Mutating a nanobody against a TfoX N-terminal domain-containing protein

The target is a TfoX N-terminal domain-containing protein from unclassified Devosia.

Target sequence: MTSMIEGTDRLRDILGDDPNIAEKKMFGGVAFMLNGNMLCGYTNKGKLMVRVGKELEAEARKLPGAQDMDFTGKKMGGMLFVDEAALEDDAALNQWIALATKFVGALPPK

Starting nanobody (VHH), numbered sequentially along the chain: QVQLVESGGGLVQAGDSLRLSCAASGRTFSLLPVAWFRQAPGKEREFVAAIYIRSGNTYYADSVRGRFTISKDNAKNTVNLRMNSLKSEDTAIYYCAAVLRSEDLQFVIEDDFAYWGQGTQVTVSS

Folding the sequences together gives this model.
């Protein structure tokens, strides 16, 4: 199982020193914001979360490991958890982040 | 708007338990997460525990996991923090907080919390 610390470090490596990306605290976990919009992160329970948007959700669900997100008790359109077993390969993680970046990068800055 | 009132603080000895309550008025708690934060003198405010009211999902800071339990009481419209096995390091002002925006906050970072109670002092003597 990927720890929150390990997962966050992997995301930092992928996202680099992009000045448009900021890290924010999330109840013991970390969220990465692109131009002020939530992009991805790790919960303090060690789960990767990604924002792919409703437009890309069907495409994203074809990737191994897609899981529903239910933080609020309602299904969250355009937001997914990713099973840690599907993320052992860096290529898999990069694919998820690229999809999220495609959607979130097109959003108006906040 | 939401108004939050904490209660239940006090002076206790290490090893004791306390129960804090956060009462809300105004808007219902339906989709908003409610959280407890704390601040010791000379230190930054830190996250303690959070609950998403509708789902019941809970989150805890590592320093309190296994000792503190956050829960809701729908009949009283309160959120409670049961604090067991208290340590001197738990001495702080405890704040109940809620999120400002509701419809797009299906994912919440700590910076989104805009409604804060006045705080209740918890002092743990050794």
């Amino acid at each position: 199982m990927t720890s929150m610390i390990e997962g966050t470090d992997r995301l930092r490596d992928i996202l680099g020193d992009d000045p448009n990306i900021a890290e924010k605290k999330m109840f013991g976990g970390v969220a990465f914001m692109l131009n002020g919009n939530m992009l991805c992160g790790y919960t303090n329970k060690g789960k990767l979360m990604v924002r792919v948007g409703k437009e890309l959700e069907a495409e994203a669900r074809k990737l191994p490991g897609a899981q529903d997100m239910d933080f609020t008790g309602k299904k969250m359109g355009g937001m997914l958890f990713v099973d840690e077993a599907a993320l052992e390969d860096d290529a898999a993680l990069n694919q998820w982040i690229a999809l999220a970046t495609k959607f979130v990068g097109a959003l108006p800055p906040k | 708007q939401v108004q939050l009132v904490e209660s239940g603080g006090g002076l206790v000895q290490a090893g004791d338990s306390l129960r804090l309550s956060c009462a809300a008025s105004g808007r219902t708690f339906s989709l908003l997460p409610v959280a407890w934060f704390r601040q010791a003198p000379g230190k930054e405010r830190e996250f303690v525990a959070a609950i998403y009211i509708r789902s019941g999902n809970t989150y805890y800071a590592d320093s309190v996991r296994g000792r503190f339990t956050i829960s809701k009481d729908n009949a009283k419209n309160t959120v409670n923090l049961r604090m067991n096995s208290l340590k001197s390091e738990d001495t702080a002002i405890y704040y109940c907080a809620a999120v400002l925006r509701s419809e797009d906050l299906q994912f919440v970072i700590e910076d989104d919390f805009a409604y804060w109670g006045q705080g209740t002092q918890v002092t743990v003597s050794s």

The structures and binding effects described here are all computed, and only experiments could confirm them.

Step 1. D111→K, in the binder's CDR3, brings a large predicted loss. The aspartate forms a salt bridge with target K24, and with lysine in its place the complex can no longer be modelled reliably. Charge reversal is the likely cause, since it turns an attractive pair into neighbouring positive charges. The starting design remains the parent sequence.

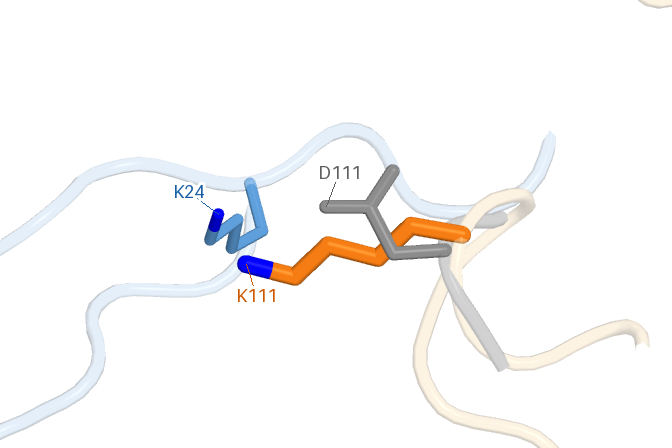
D111→K laid onto the parent's pose beside target K24, with the old side chain gray, the new one orange and target residues blue. Each close-up shows one of several predicted models, with close polar atoms joined by dashes; a bond that most other predictions lack is treated as absent in the text.

Step 2. With N57→S + F113→T, predicted affinity falls sharply. In the parent, N57 of CDR2 hydrogen-bonds to the backbone of target F71, and F113 of CDR3 lies against target F27. Serine may be too short for that bond, and threonine offers much less nonpolar surface than a phenyl ring. The variant has no dependable binding mode, and either mutation could be responsible. Neither is kept.

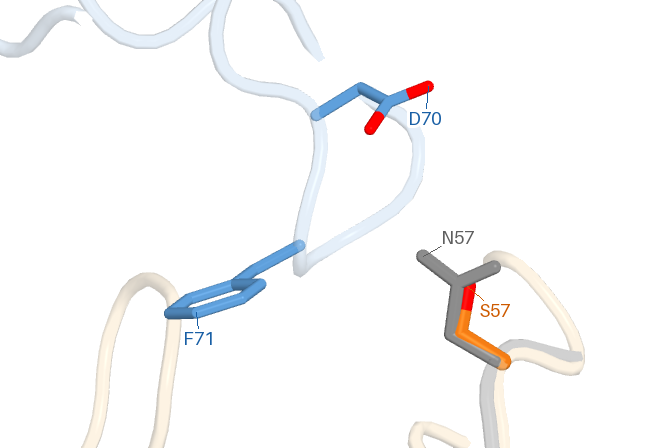
N57→S laid onto the parent's pose, with target D70 and F71.

Step 3. L31→M + S55→E makes a much poorer predicted binder and is discarded. L31, in CDR1, has no persistent contact with the target, whereas S55, in CDR2, hydrogen-bonds to the backbone of target F71 and sits against T72. A long, charged glutamate may fit badly where a small hydroxyl meets the main chain. That makes position 55 the stronger suspect, but the mutations come together and the variant's placement is uncertain.

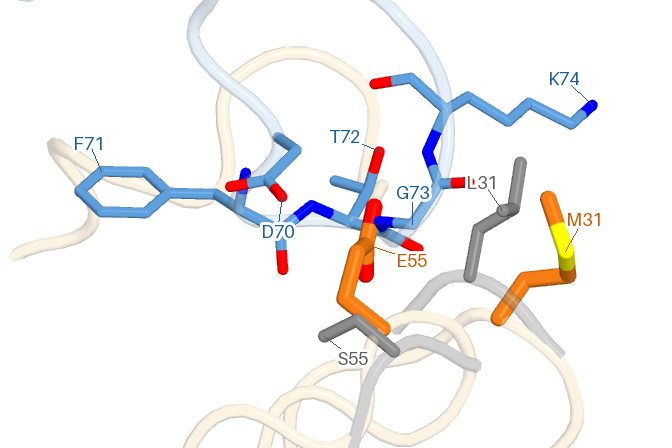
S55→E and L31→M laid onto the parent's pose, with target D70, F71, T72, G73 and K74.

Step 4. Y52→R lowers predicted affinity steeply, so the tyrosine stays. This CDR2 ring contacts target F27, F71 and T72, a largely nonpolar setting that suits an aromatic side chain. Arginine probably gives up that fit while bringing a charge with no obvious partner. No trustworthy arrangement emerges for the mutant complex.

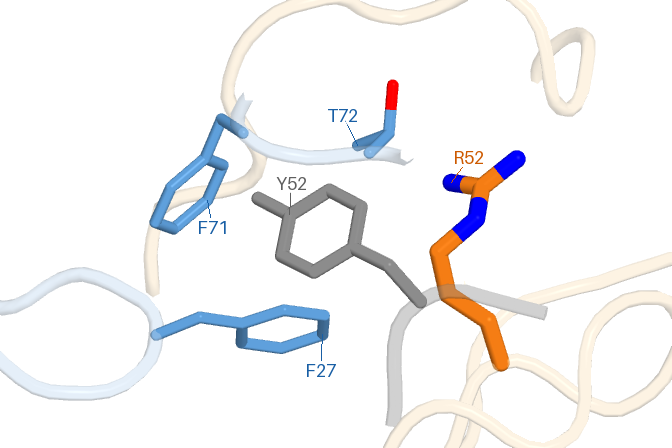
Y52→R with target F27, F71 and T72.

Step 5. For L31→P + E110→Q, predicted affinity decreases, and the parent sequence stands. Binder E110, in CDR3, pairs main chain to main chain with target K25, rests against that lysine and hydrogen-bonds to the backbone of F27. Glutamine could keep the main-chain pairing, but it lacks the negative charge that should suit this spot, and proline at 31 could distort CDR1. With the docking unresolved, these explanations cannot be separated.

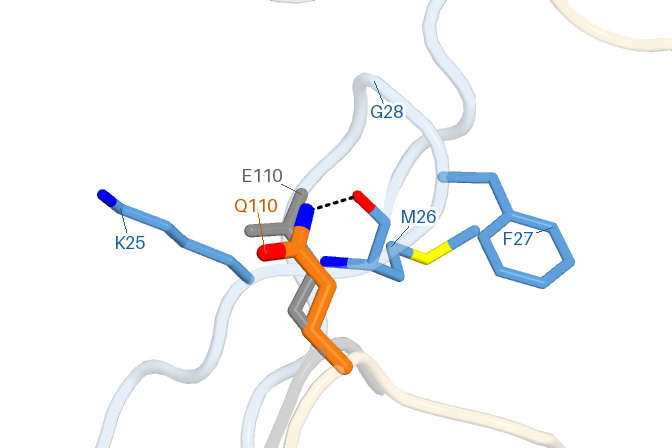
E110→Q with target K25, M26, F27 and G28.

Step 6. S55→T gives a large predicted loss and is dropped. Threonine retains the hydroxyl with which serine binds the backbone of target F71, yet the model no longer settles on a binding mode. The added methyl group may crowd target T72 or turn the hydroxyl away from its partner. Together with step 3, this suggests there is little spare room at position 55.

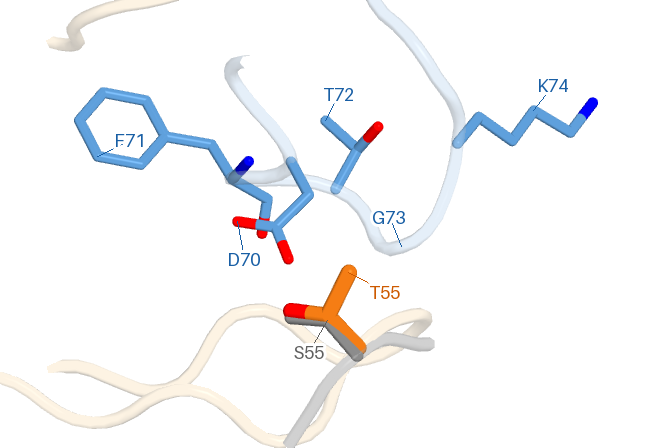
S55→T laid onto the parent's pose, with target D70, F71, T72, G73 and K74.

Step 7. L31→A leaves predicted affinity essentially unchanged. The leucine has no lasting contact to lose, and the alanine only grazes target T72. The leucine side chain therefore seems dispensable in this parent, although that does not mean methionine or proline would be equally harmless. With nothing gained, L31 is retained.

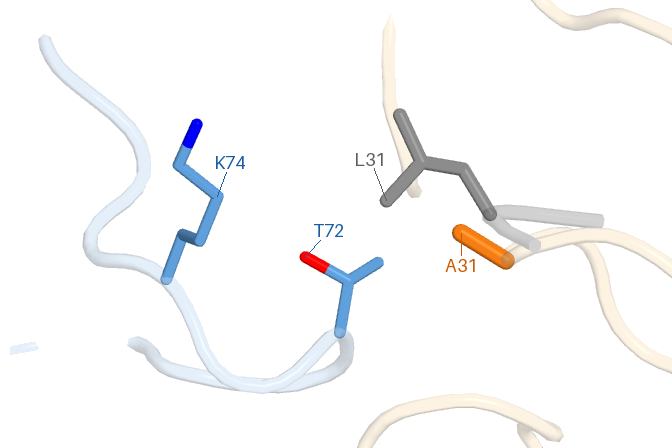
L31→A with target T72 and K74.

Step 8. With Y59→W, in CDR2, predicted affinity rises sharply. The tyrosine lies against target F27, K45 and F71. Tryptophan keeps F27 and K45 and reaches T43, and although its own contact with F71 lapses in this model, binder N57 now leans on that residue. The broader indole probably covers the surface between the F27 ring and the aliphatic part of K45 more fully. This variant becomes the parent sequence.

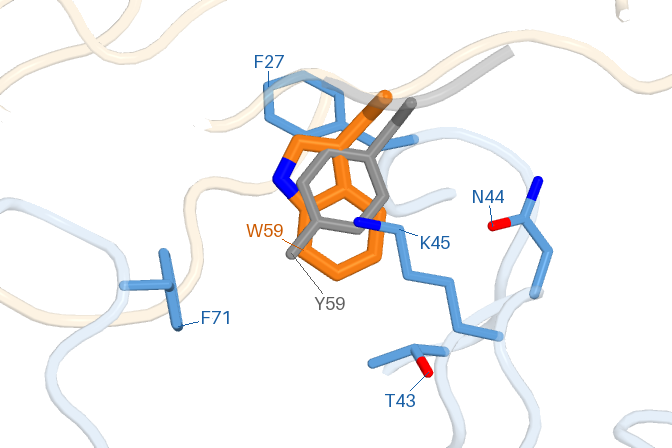
Y59→W with target F27, T43, N44, K45 and F71.

Step 9. L105→M + D111→W, both in CDR3, produces a large predicted loss and is not carried forward. L105 touches target K74 and M76, and methionine is a fairly conservative replacement. Tryptophan, by contrast, cannot make the salt bridge that D111 has with target K24. Losing that pair would agree with step 1, but the variant cannot be positioned with any certainty and a contribution from M105 is possible.

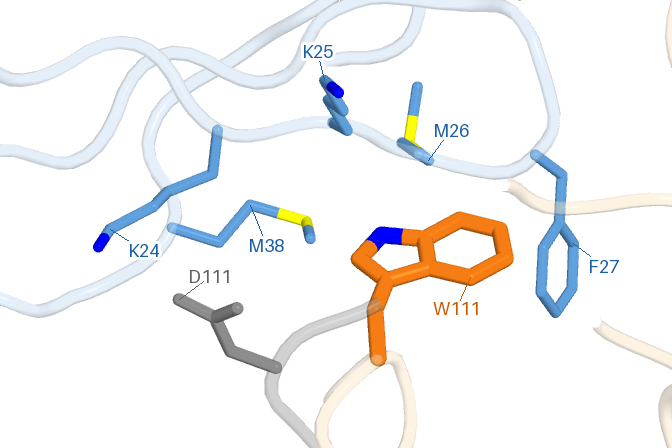
D111→W laid onto the parent's pose, with target K24, K25, M26, F27 and M38.

Step 10. After P33→E, the nanobody is a far poorer predicted binder. This CDR1 proline is part of the nonpolar lining around target F27, along with binder F47, A50, Y52, W59 and F113. Glutamate would press a charge against the phenyl ring and also remove proline's restraint on the backbone. Either effect could explain why no well-defined complex is found, and the proline stays.

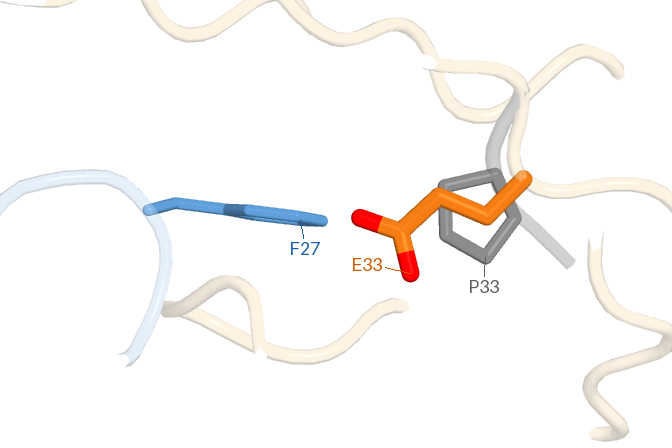
P33→E laid onto the parent's pose, with target F27.

Step 11. Predicted affinity falls heavily with F107→L + E110→G, and the pair is rejected. Binder F107, in CDR3, sits among target M26, M38, T43, M49 and F71, while binder E110 runs along target K25. Leucine keeps the nonpolar character but changes the shape. Glycine removes the acidic side chain and may loosen the backbone that pairs with K25. The variant's orientation is unclear, so the loss cannot be assigned to either position.

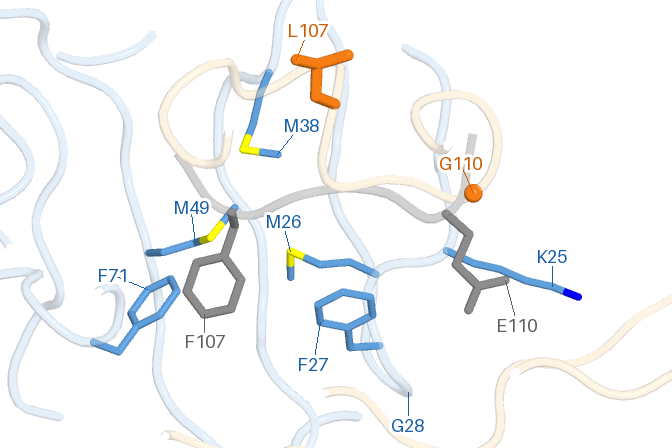
F107→L and E110→G laid onto the parent's pose, with target K25, M26, F27, G28, M38, M49 and F71.

Step 12. L105→D + Q106→E yields a predicted gain. Q106, in CDR3, only brushes target M38, R51 and M76, whereas glutamate forms a salt bridge with R51. Next door, L105 rests on target K74 and M76, and the aspartate makes just glancing contact with M76 and M79. Added negative charge plausibly suits this basic part of the target, though the share of each mutation is unknown. Both enter the parent sequence.

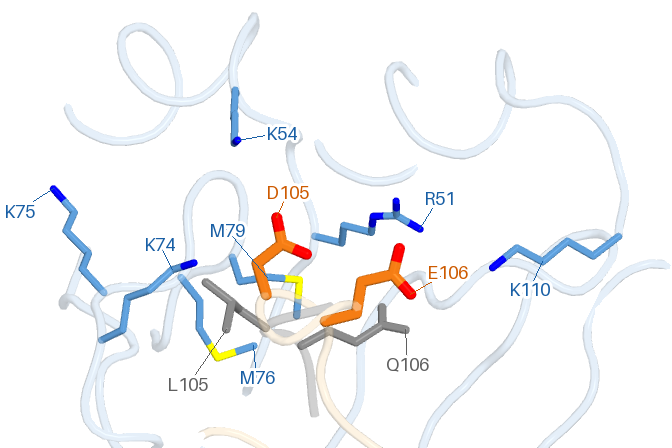
Q106→E and L105→D with target R51, K54, K74, K75, M76, M79 and K110.

Step 13. F107→P + F113→L makes no appreciable difference to predicted affinity. Proline reaches the same target residues as F107 does in this parent (M26, M38, M49, M69 and F71), and L113 still meets target F27. Around them, binder A35 and F37 come into contact with F27, and binder N57 trades its packing against target F71 for a hydrogen bond to the backbone of D70. The salt bridge from binder D104 to target K74 disappears, as does the bond from binder E110 to the F27 backbone. These shifts may cancel out. The pair is not adopted, but it shows that the modelled complex can do without either aromatic ring.

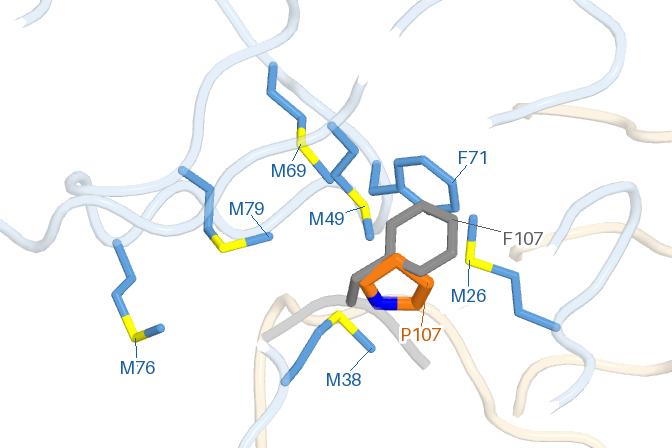
F107→P with target M26, M38, M49, M69, F71, M76 and M79.

Step 14. With T58→N + D111→W, predicted affinity decreases greatly, and the parent is unchanged. T58, in CDR2, hydrogen-bonds to target K45 through its backbone, which asparagine could in principle do too. W111 again removes the salt bridge to target K24, and again no stable placement is obtained. The second mutation clouds the attribution, but every variant lacking D111 has suffered a large predicted loss, which points to that charge pair.

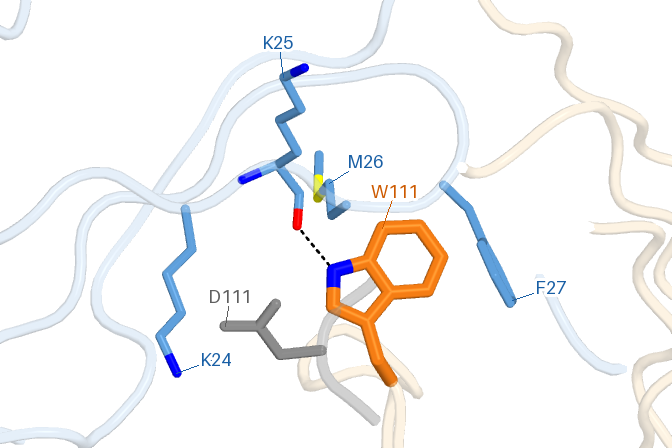
D111→W with target K24, K25, M26 and F27.

Step 15. I109→F, in CDR3, is a poorer predicted binder and is set aside. Isoleucine contacts target K24, and phenylalanine spreads further, onto M26, A31 and M33. Binder R65 gains a hydrogen bond to target N44, and binder E110 touches target M26 but loses its hydrogen bond to the F27 backbone. The ring may be displacing the loop enough to cost more than the extra packing returns.

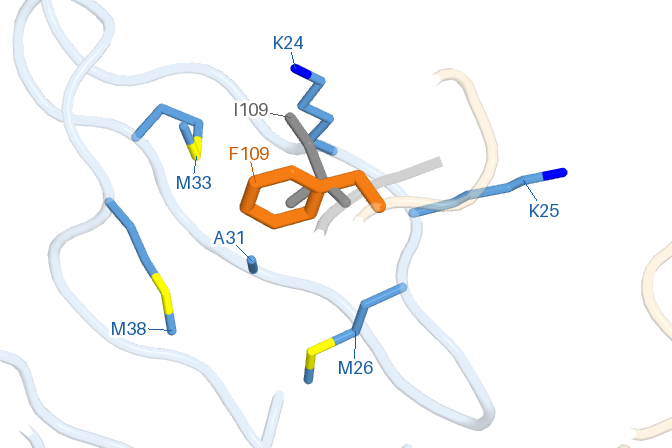
I109→F with target K24, K25, M26, A31, M33 and M38.

Step 16. Predicted affinity holds about level with E106→L. The salt bridge to target R51 gives way to nonpolar contact with R51 and M79, and a new salt bridge appears between binder E44 and target K25. These may compensate for the lost charge pair. The bridge to R51 is thus replaceable, a reason for caution in crediting it with the whole gain of step 12. The parent keeps E106.

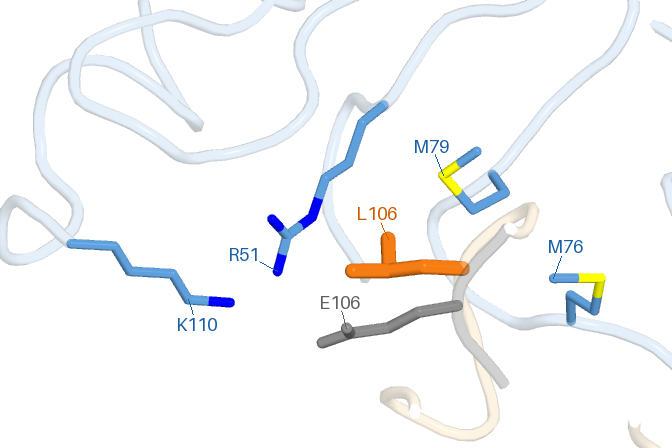
E106→L with target R51, M76, M79 and K110.

Step 17. With F107→A, predicted affinity increases. Alanine stays in contact with target M38 and M49 and gives up M26, M69 and F71. Meanwhile binder E106 gains a hydrogen bond to the backbone of target M38 and settles against M38 and R51. Removing the ring probably lets this stretch of CDR3 seat more closely. Size alone may not be the explanation, since leucine and proline brought no predicted gain here, though each came with another mutation. A107 joins the parent sequence.

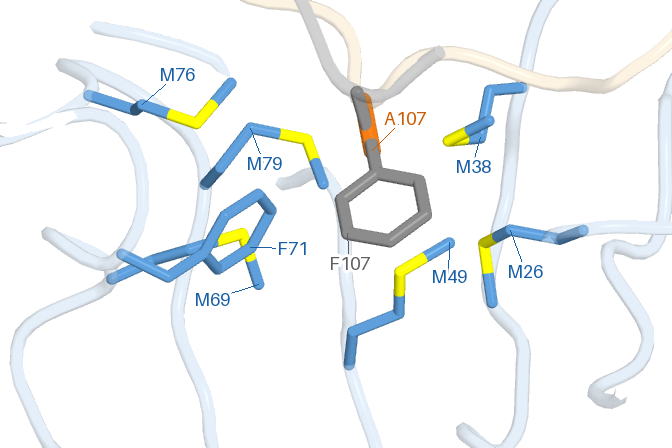
F107→A with target M26, M38, M49, M69, F71, M76 and M79.

Step 18. I109→F, now alongside A107, causes a large predicted loss. Isoleucine touches target K24 and M33 in this parent, and phenylalanine adds M26, A31 and M38. Binder E106, however, loses its hydrogen bond to the M38 backbone and its packing against M38 and R51, the very contacts acquired in step 17. As in step 15, the ring seems to win contacts at the expense of a neighbour in the loop. I109 is kept.

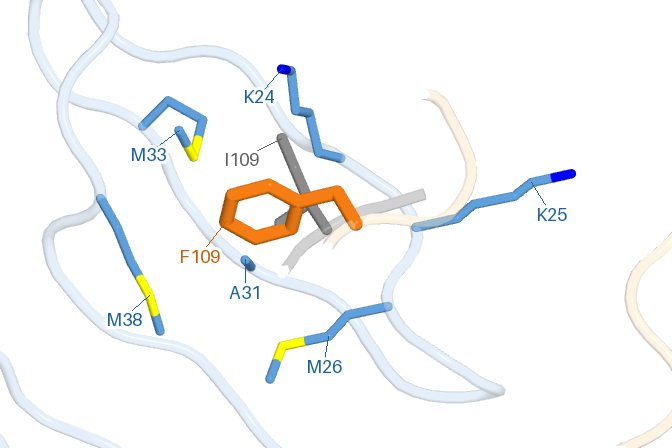
I109→F with target K24, K25, M26, A31, M33 and M38.

The best design is the one from step 17, carrying Y59→W + L105→D + Q106→E + F107→A. It is a far better predicted binder than the starting nanobody, and its interface is modelled with confidence.

Final sequence: QVQLVESGGGLVQAGDSLRLSCAASGRTFSLLPVAWFRQAPGKEREFVAAIYIRSGNTWYADSVRGRFTISKDNAKNTVNLRMNSLKSEDTAIYYCAAVLRSEDDEAVIEDDFAYWGQGTQVTVSS

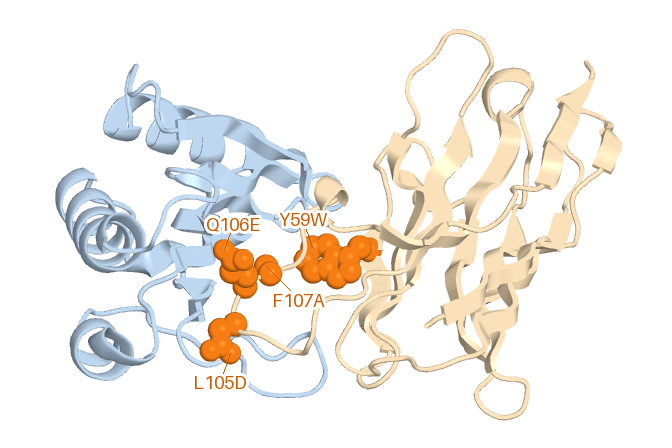
The whole final complex, with the target pale blue, the binder pale orange and the side chains that differ from the start as orange spheres.

The predictions favor a binder that encloses target F27 in nonpolar side chains, here P33, F47, A50, Y52, W59 and F113. Tryptophan at 59 gives the largest predicted gain, and in the final model it spans target F27, T43, K45 and F71. Charged residues at 33 or 52 are best avoided. Beside this pocket, the small polar S55 and N57 bind the backbone of target F71, and even threonine is disfavored at 55. The backbones of binder T58 and Y60 add hydrogen bonds to target K45 and N44.

In CDR3, the predictions favor acidic residues facing the target's basic ones: D111 at target K24, binder E110 along target K25, and E106 at target R51 and K110. The case is strongest for D111. Binder E110 and D105 were only tested in paired mutations, and leucine does about as well as glutamate at 106 while F107 is present. Near the target's methionines, alanine is preferred to phenylalanine at 107, and isoleucine to phenylalanine at 109. Aromatic bulk at those positions touches more of the target but lowers predicted affinity, apparently by disturbing the hydrogen bonds that seat the loop.